# Substitutions in a minibinder against an Algoriphagus YceI-like protein

The target was a lipid/polyisoprenoid-binding YceI-like domain-containing protein from Algoriphagus, possibly a single domain of it.

Target sequence: MERLTKYILLTLIVGVLQIQVGYAQQQLFTIKNSAEVKVSGTSTIHDWDMVTEGPLQGQASINLLSGKLEGIQSLTIKVPVKCLKSGKSSMDKNAYEALKAEQFQSIDFQLISLDEIQSNYLMATGKLSIAGVSQTVKMKVNYQVNGNSVLFSGNLPITFSQFKLSPPTAVFNTIKTGNDLQISYKAIYEQKN

Starting sequence of the 63-residue minibinder: MEKLLFEAKVSEKALLKVLREIHRFDDDITKIIRDGNKYYFYSDNFVIYYNVDTRKLRFYRRE

Structure prediction before any mutation:
Amino acid sequence: MERLTKYILLTLIVGVLQIQVGYAQQQLFTIKNSAEVKVSGTSTIHDWDMVTEGPLQGQASINLLSGKLEGIQSLTIKVPVKCLKSGKSSMDKNAYEALKAEQFQSIDFQLISLDEIQSNYLMATGKLSIAGVSQTVKMKVNYQVNGNSVLFSGNLPITFSQFKLSPPTAVFNTIKTGNDLQISYKAIYEQKN
Amino acid sequence: MEKLLFEAKVSEKALLKVLREIHRFDDDITKIIRDGNKYYFYSDNFVIYYNVDTRKLRFYRRE
Repeated sequence: MERLTKYILLTLIVGVLQIQVGYAQQQLFTIKNSAEVKVSGTSTIHDWDMVTEGPLQGQASINLLSGKLEGIQSLTIKVPVKCLKSGKSSMDKNAYEALKAEQFQSIDFQLISLDEIQSNYLMATGKLSIAGVSQTVKMKVNYQVNGNSVLFSGNLPITFSQFKLSPPTAVFNTIKTGNDLQISYKAIYEQKN
Repeated sequence: MEKLLFEAKVSEKALLKVLREIHRFDDDITKIIRDGNKYYFYSDNFVIYYNVDTRKLRFYRRE
């Protein structure tokens, strides 16, 4: 009786220590609603941009240790095409048709690897998917750790032709959209409780 | 000063497509002048001439 009680107490103590010592917590993050993606380009008439309005979807598994970014195991962001707004609905419809939004509702990014981590930027390789075409992209991403969150920001040059898309044209090809695009992003990923 | 960019014989349906496409490229028709069978559509950037009898369209860039 007394010996069994000692073994039960010892098992509980070791069990608690194993939970505390062997306890590995996945650090899960979600993108905040303040996240913004902007697409900029040119045309025969003028330069243009479209900015996301409404929530984006995104999740990440990030290692933060003492306020320092140690690594990223996974990171995704999903940008609904119809969240991109220019301020004019006719331009928006033109863009949605060019992006084949009825068939492909979102632009998706998935981190493949971190190639380098510095104090205020990282080098990443990811998969960017637009209109059913995926491309591997290399990126310099600025970041800032603030408590339980990470701000990511930067620019990514792409082209329509890179994604097998034709830039929109009008009036028997006398008005043309430029092939070169710039994606600008600013997104906060906040740790889940 | 107006620079001719394009000239063709087109249907009225094709004219309406041209006007819609200009609108979708962030430009709007703000004035329409009719002189008998001739129509002149003005936007900030363009002038579109159309003759309903000859079906001739002329597309000009505004300066």

The site on the target included a largely hydrophobic loop from Pro168 to Thr177, a loop bearing Ile45 and His46, and a more polar, partly helical stretch around Lys88, Ser90 and Asn94. All structures and binding effects here came from computation, not measurement.

Each variant was built from, and compared with, the best binder so far, called the working design. Residues below belong to the binder unless assigned to the target.

## Glycine in place of Arg24

With glycine in place of Arg24, the binder's predicted hold on the target was about the same. This helix arginine had lain against the target's Ser90 and Asn94 and formed a salt bridge with its Glu97. Glycine offered only a backbone hydrogen bond to target Asn94, and Asp26 lost touch with target His46. The salt bridge seemed dispensable, but the substitution was not kept.

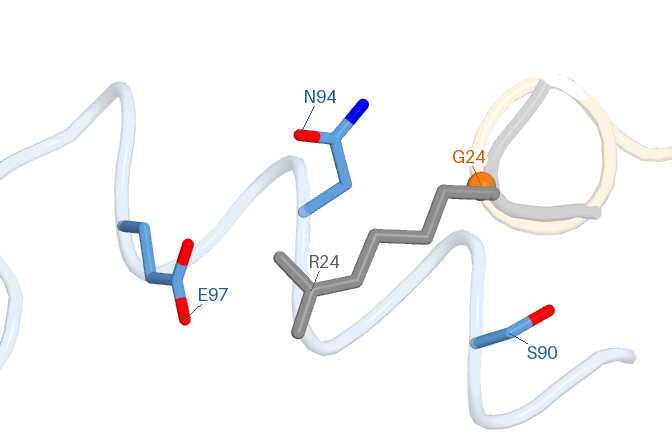
Glycine (orange) in place of Arg24 (gray), with target Ser90, Asn94 and Glu97 (blue). Each close-up shows one of several predicted models, with close polar atoms joined by dashes; the text follows the consensus of the predictions, so the two can differ.

## Alanine in place of Phe6, asparagine in place of Phe59

Set against the working design, this variant was predicted to bind worse. Phe6, on the first strand, had touched target Phe172 and Thr174, while Phe59, on the fifth, had met target Val171, Thr174 and Ile175. The variant could not be placed reliably. Lost hydrophobic surface was a likely cause, though neither ring could be singled out.

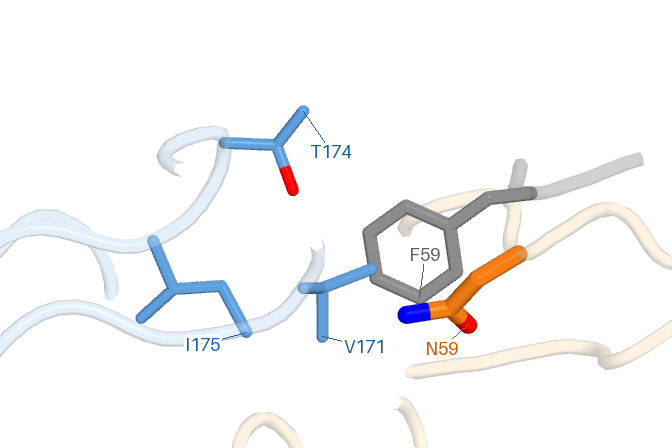
Asparagine in place of Phe59, overlaid on the earlier pose, with target Val171, Thr174 and Ile175.

## Arginine in place of Phe46, histidine in place of Arg61

In silico, these substitutions left affinity essentially unaltered. Phe46, on the fourth strand, had rested against target Ile45 and Ile175, whereas arginine hydrogen-bonded to the backbone of that Ile45. Histidine lost Arg61's faint contact with target Thr44. Leu5 and Phe6 now reached target Ile45, perhaps compensating for the missing ring. The pair was set aside.

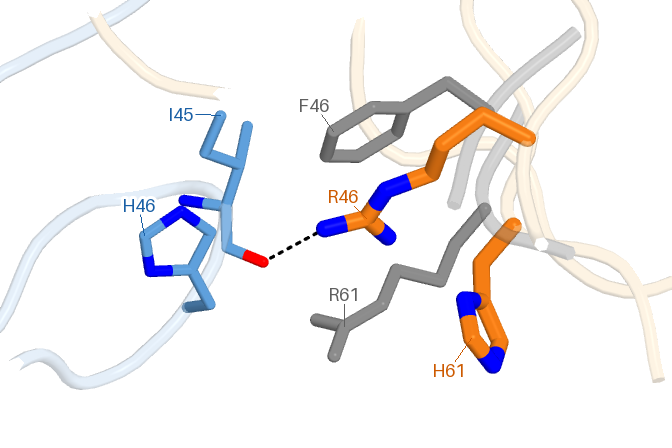
Arginine in place of Phe46 and histidine in place of Arg61, with the old binder overlaid on the new pose near target Ile45 and His46.

## Phenylalanine in place of Leu57

What phenylalanine in place of Leu57 did to predicted binding was strengthen it. The leucine, on the fifth strand, had made no lasting contact with the target. The ring reached target Val171 and Phe172, and Val18 in the binder's helix also met that Phe172. A larger nonpolar side chain probably filled space beside the hydrophobic loop. This variant became the working design.

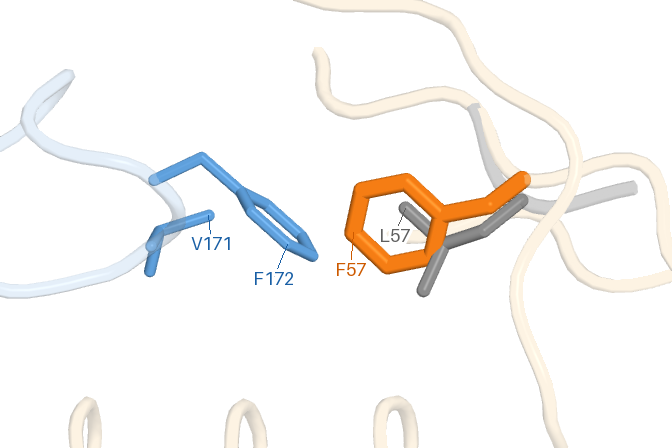
Phenylalanine in place of Leu57, with target Val171 and Phe172.

## Leucine in place of Phe6, lysine in place of Arg61

In this variant, the binder's modelled hold was about unchanged. Leucine kept Phe6's contact with target Phe172 but not with target Thr174. Lysine lost the hydrogen bond that Arg61, on the fifth strand, now made to the backbone of target Thr44. A smaller hydrophobic residue apparently sufficed at position 6, but neither substitution was kept.

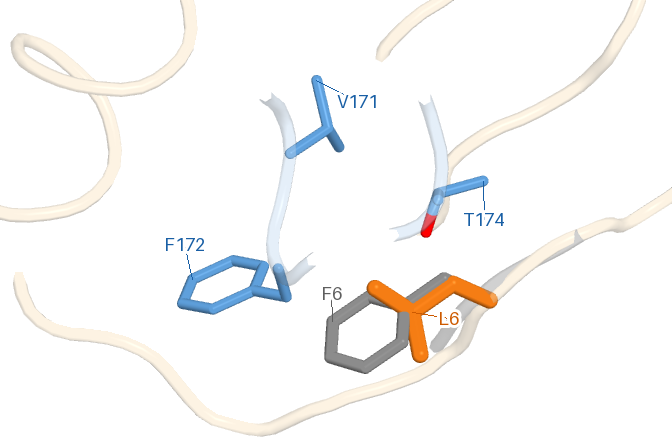
Leucine in place of Phe6, with target Val171, Phe172 and Thr174.

## Leucine in place of Phe25, tyrosine in place of Phe59

This variant's computed binding was judged worse than the working design's. Phe25, in the helix, had nestled among target Pro168, Thr169, Ala170 and Ile175, while leucine made only a backbone hydrogen bond to target His46. Tyrosine left the target's hydrophobic loop for its Ile45, and Phe6 and Val10 both lost target Phe172. Poorer coverage of that loop probably explained the decline, with either substitution a possible cause.

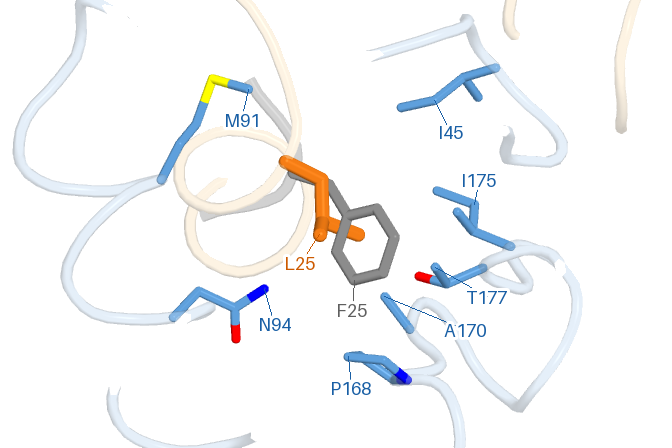
Leucine in place of Phe25, with target residues including Pro168, Ala170 and Ile175.

## Valine in place of Asp28, tyrosine in place of Phe59

In silico, this pair lowered affinity sharply. Asp28, in a loop, had formed a salt bridge with target Lys88, and Phe59 had lain against target Val171, Thr174 and Ile175. No trustworthy complex emerged. Valine removed a charge partner and tyrosine added a hydroxyl to a largely nonpolar contact, so both may have contributed.

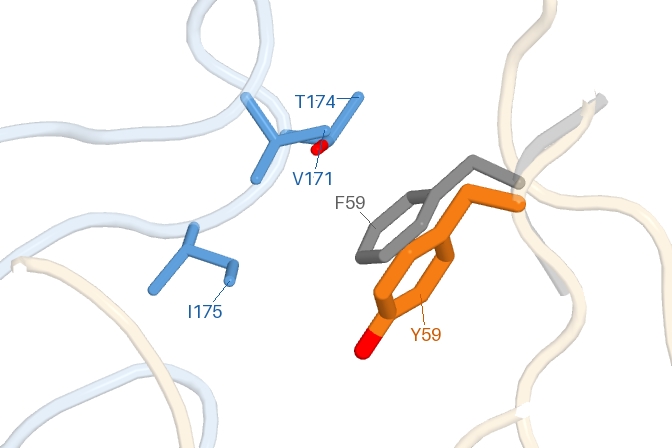
Tyrosine in place of Phe59, overlaid on the earlier pose, with target Val171, Thr174 and Ile175.

## Glutamate in place of Phe6, serine in place of Asp28

The predicted effect of these substitutions was to weaken binding. Glutamate only grazed target Phe172 and Thr174, where the ring had rested, and serine lost the salt bridge to target Lys88. Since leucine had been tolerated at position 6, a charge beside the target's aromatic ring was a plausible liability, although the lost salt bridge could also have mattered.

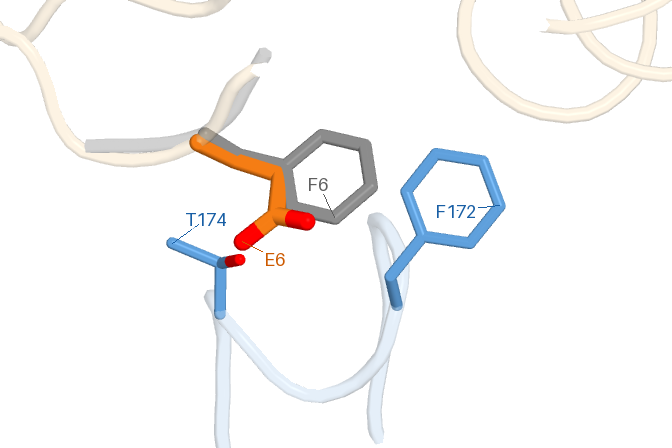
Glutamate in place of Phe6, with target Phe172 and Thr174.

## Leucine in place of Phe6, asparagine in place of Glu21

In this variant, the binder's predicted hold was far weaker, and its position on the target was uncertain. Phe6 had met target Phe172 and Thr174. Glu21, in the helix, had touched target Ala170 and hydrogen-bonded to the backbone of target Val171. Leucine's earlier tolerance pointed toward asparagine, perhaps too short to make that bond, but it was never tested alone.

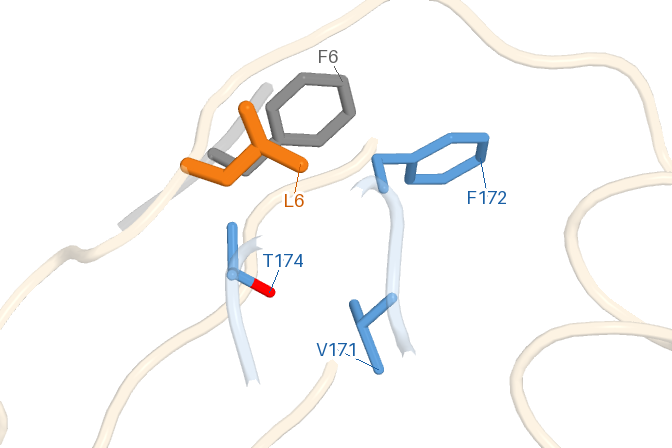
Leucine in place of Phe6, with target Val171, Phe172 and Thr174.

## Methionine in place of Arg24, glycine in place of Arg61

Compared with the working design, this variant was judged equivalent in modelled binding and was not kept. Methionine retained only the contact with target Asn94. It gave up the salt bridge to target Glu97 but also removed a positive charge near target Lys93, effects that may have cancelled. Arg61's hydrogen bond to target Thr44 again disappeared without evident cost.

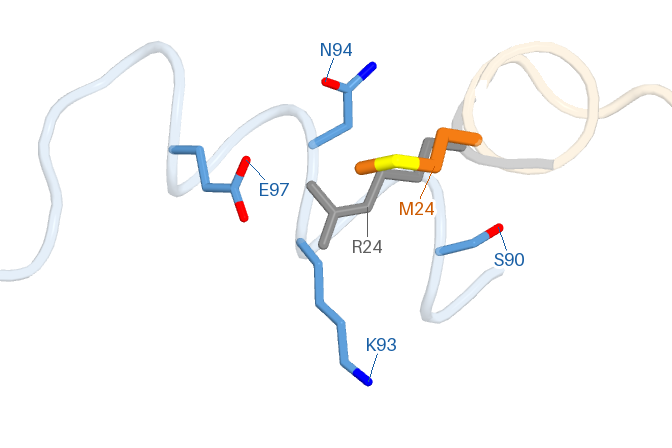
Methionine in place of Arg24, with target Ser90, Lys93, Asn94 and Glu97.

## Glycine in place of both Arg24 and Asp26

In silico, the two glycines raised affinity. Arg24's side-chain contacts vanished, as did those of the loop residue Asp26 with target His46, Lys88 and Met91, including a salt bridge. Gly24 and Gly26 instead made backbone hydrogen bonds to target Asn94 and Lys88 respectively, and Phe25 between them gained target Ser43.

Small, flexible residues may have let this segment settle closer. Gly24 alone had been neutral in the starting design, suggesting that the gain came from Gly26 or the combination. Both entered the working design.

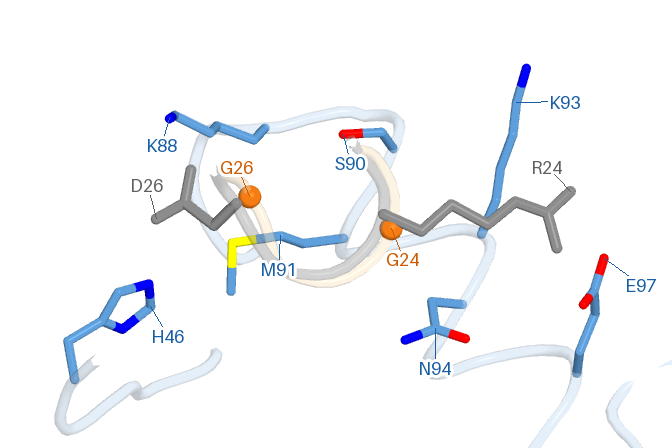
Glycine in place of Arg24 and Asp26, with target residues including His46, Lys88, Asn94 and Glu97.

## Methionine in place of Phe25

What methionine in place of Phe25 did to predicted binding was leave it much as it was. It preserved the backbone hydrogen bond to target His46 and the contacts with target Pro168 and Ile175. It lost the target's Ser43, Ile45, Thr169 and Ala170 but gained its Thr177. A long, flexible hydrophobic chain apparently could stand in for the ring. The working design retained phenylalanine.

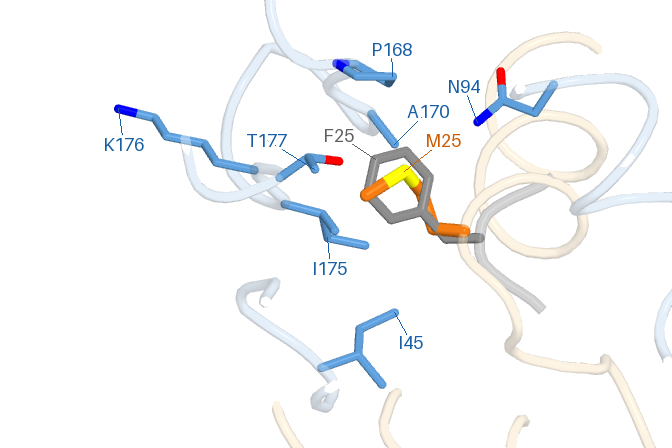
Methionine in place of Phe25, with target residues including Pro168, Ile175 and Thr177.

## Leucine in place of Phe6, lysine in place of Arg61, with the glycines present

With this pair on the newer working design, the binder's computed hold was again about the same. Leucine now matched the ring's contacts with target Phe172 and Thr174, while lysine again lost the bond to target Thr44. The repeat suggested that position 6 needed nonpolar bulk more than aromaticity. Neither substitution was carried forward.

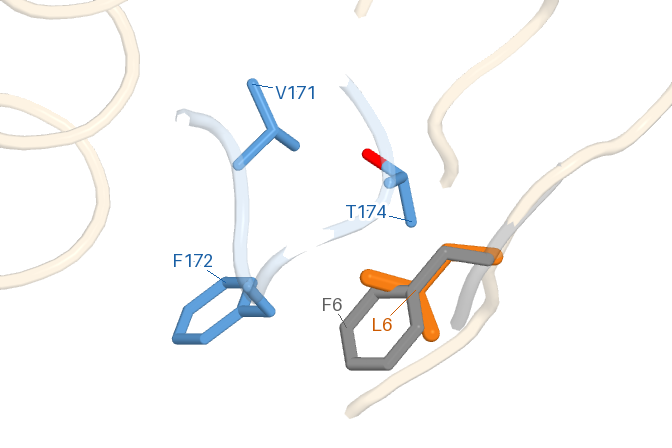
Leucine in place of Phe6, with target Val171, Phe172 and Thr174.

## Tyrosine in place of Asn45

The variant with tyrosine in place of Asn45 was judged equivalent in predicted binding. This loop asparagine had only brushed target Ile45, whereas tyrosine leaned on the target's Ile45 and His46. The added contact brought no clear gain, for reasons the contacts did not reveal, and asparagine stayed.

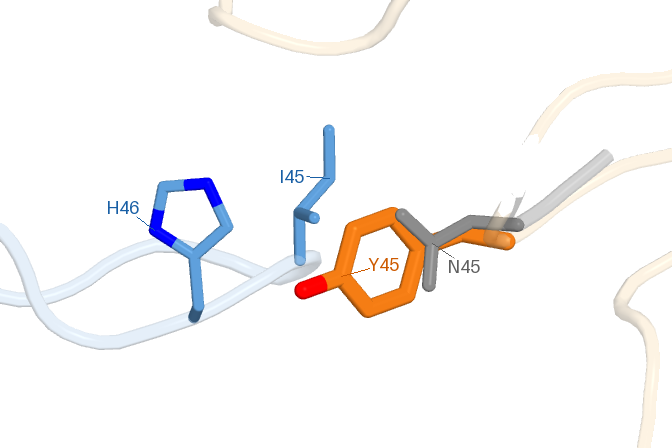
Tyrosine in place of Asn45, with target Ile45 and His46.

## Leucine in place of Phe25, valine in place of Phe57

In silico, these substitutions lowered affinity greatly. Phe25 had spanned both target loops, and Phe57 had covered target Val171 and Phe172. No dependable binding arrangement was found. Shrinking both rings to branched aliphatic side chains probably left gaps, consistent with leucine's poor reach at each position earlier, but their shares could not be separated.

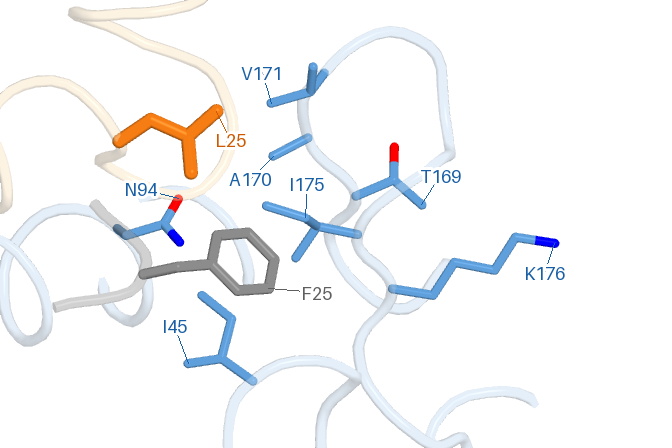
Leucine in place of Phe25, overlaid on the earlier pose, with target residues including Ile45, Ala170 and Ile175.

## Methionine in place of Gly24, glutamine in place of Phe25

The computed effect of this pair was to weaken binding severely. Methionine traded glycine's backbone hydrogen bond for contacts with target Lys93 and Asn94. Glutamine still touched target Ile45, Ala170 and Ile175 but lost the target's Ser43, His46, Pro168 and Thr169, and Phe57 slipped off target Val171. A polar amide seemed ill suited to this nonpolar patch, though losing glycine's flexibility may also have hurt.

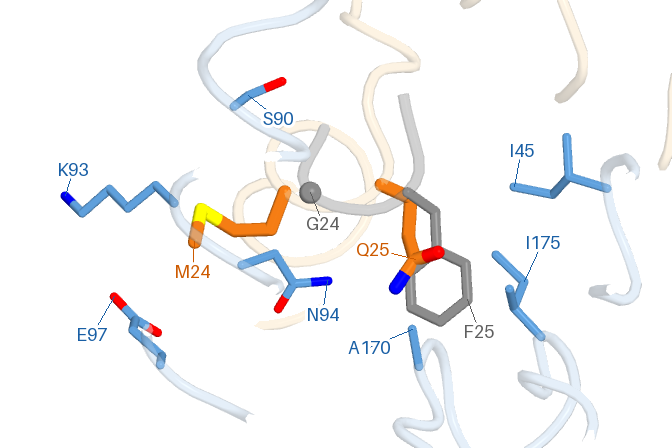
Methionine in place of Gly24 and glutamine in place of Phe25, with target residues including Ile45, Lys93, Asn94 and Ile175.

## Lysine in place of both Ala8 and His23

With the two lysines, the binder's predicted hold was stronger. Ala8, on the first strand, had made no consistent contact, whereas lysine reached target Phe172, plausibly laying its long hydrocarbon stem against the ring. Lys23, in the helix, kept the backbone hydrogen bond to target Ser90 and also rested against that residue. Phe6 gained target Val171. Neither lysine could be credited alone, and both joined the working design.

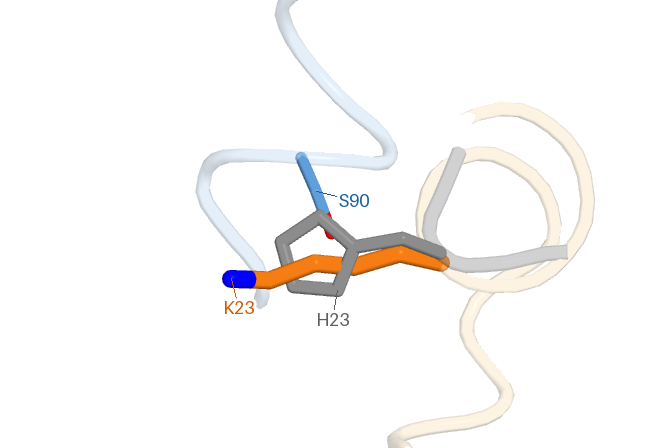
Lysine in place of His23, with target Ser90.

## Alanine in place of Ile22

The variant with alanine in place of Ile22 was judged far worse in modelled binding. This helix isoleucine had pressed against target Val171, which alanine no longer reliably reached. Phe6 also lost target Val171, Lys8 lost target Phe172, and Phe25 lost target Ser43. Ile22 therefore seemed to support the surrounding interface as well as its own contact, and it was retained.

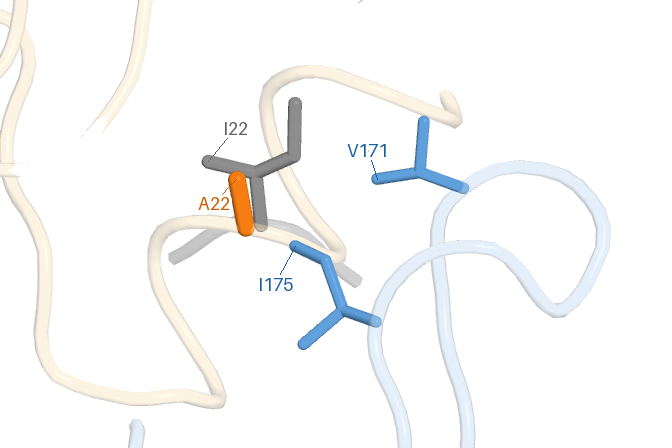
Alanine in place of Ile22, with target Val171 and Ile175.

## The resulting design

The best design carried phenylalanine in place of Leu57, glycine in place of Arg24 and Asp26, and lysine in place of Ala8 and His23. It was predicted to bind far better than the starting design, and its interface was modelled with confidence.

Final sequence: MEKLLFEKKVSEKALLKVLREIKGFGDDITKIIRDGNKYYFYSDNFVIYYNVDTRKFRFYRRE

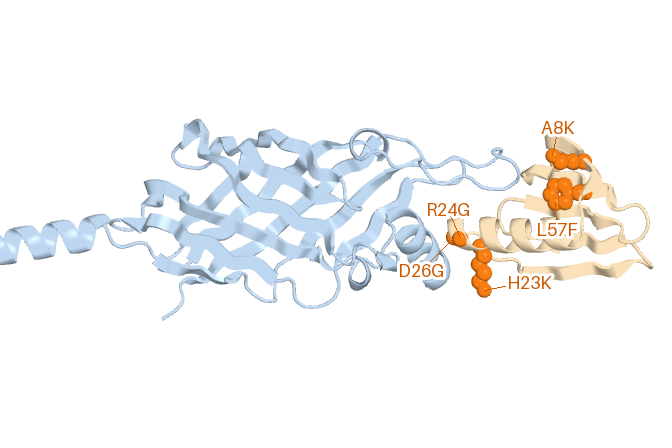
The whole final complex, with the target pale blue, the binder pale orange and side chains that differ from the start as orange spheres.

## What this target wants from a binder

Above all, the predictions favored hydrophobic coverage of the target's loop around Val171, Phe172 and Ile175. The clearest evidence came from single substitutions: isoleucine far outperformed alanine at binder position 22, and phenylalanine outperformed leucine at 57. Position 25 accepted phenylalanine or methionine, position 6 accepted phenylalanine or leucine, and position 59 fared best as phenylalanine, although it was only changed alongside other residues.

Beside the target's polar stretch, the predictions favored glycines at binder positions 24 and 26, making backbone hydrogen bonds, over the original charged pair. They also favored lysines at 8 and 23 together and, less certainly, keeping Glu21 for the backbone of target Val171 and Asp28 for target Lys88. Binder positions 45, 46 and 61 tolerated the substitutions tried.

The changes to avoid, by these predictions, were cutting the loop-facing hydrophobic residues down to small side chains and, on the evidence of paired substitutions, placing leucine at 25 or polar groups at 6, 25 or 59, including even tyrosine at 59.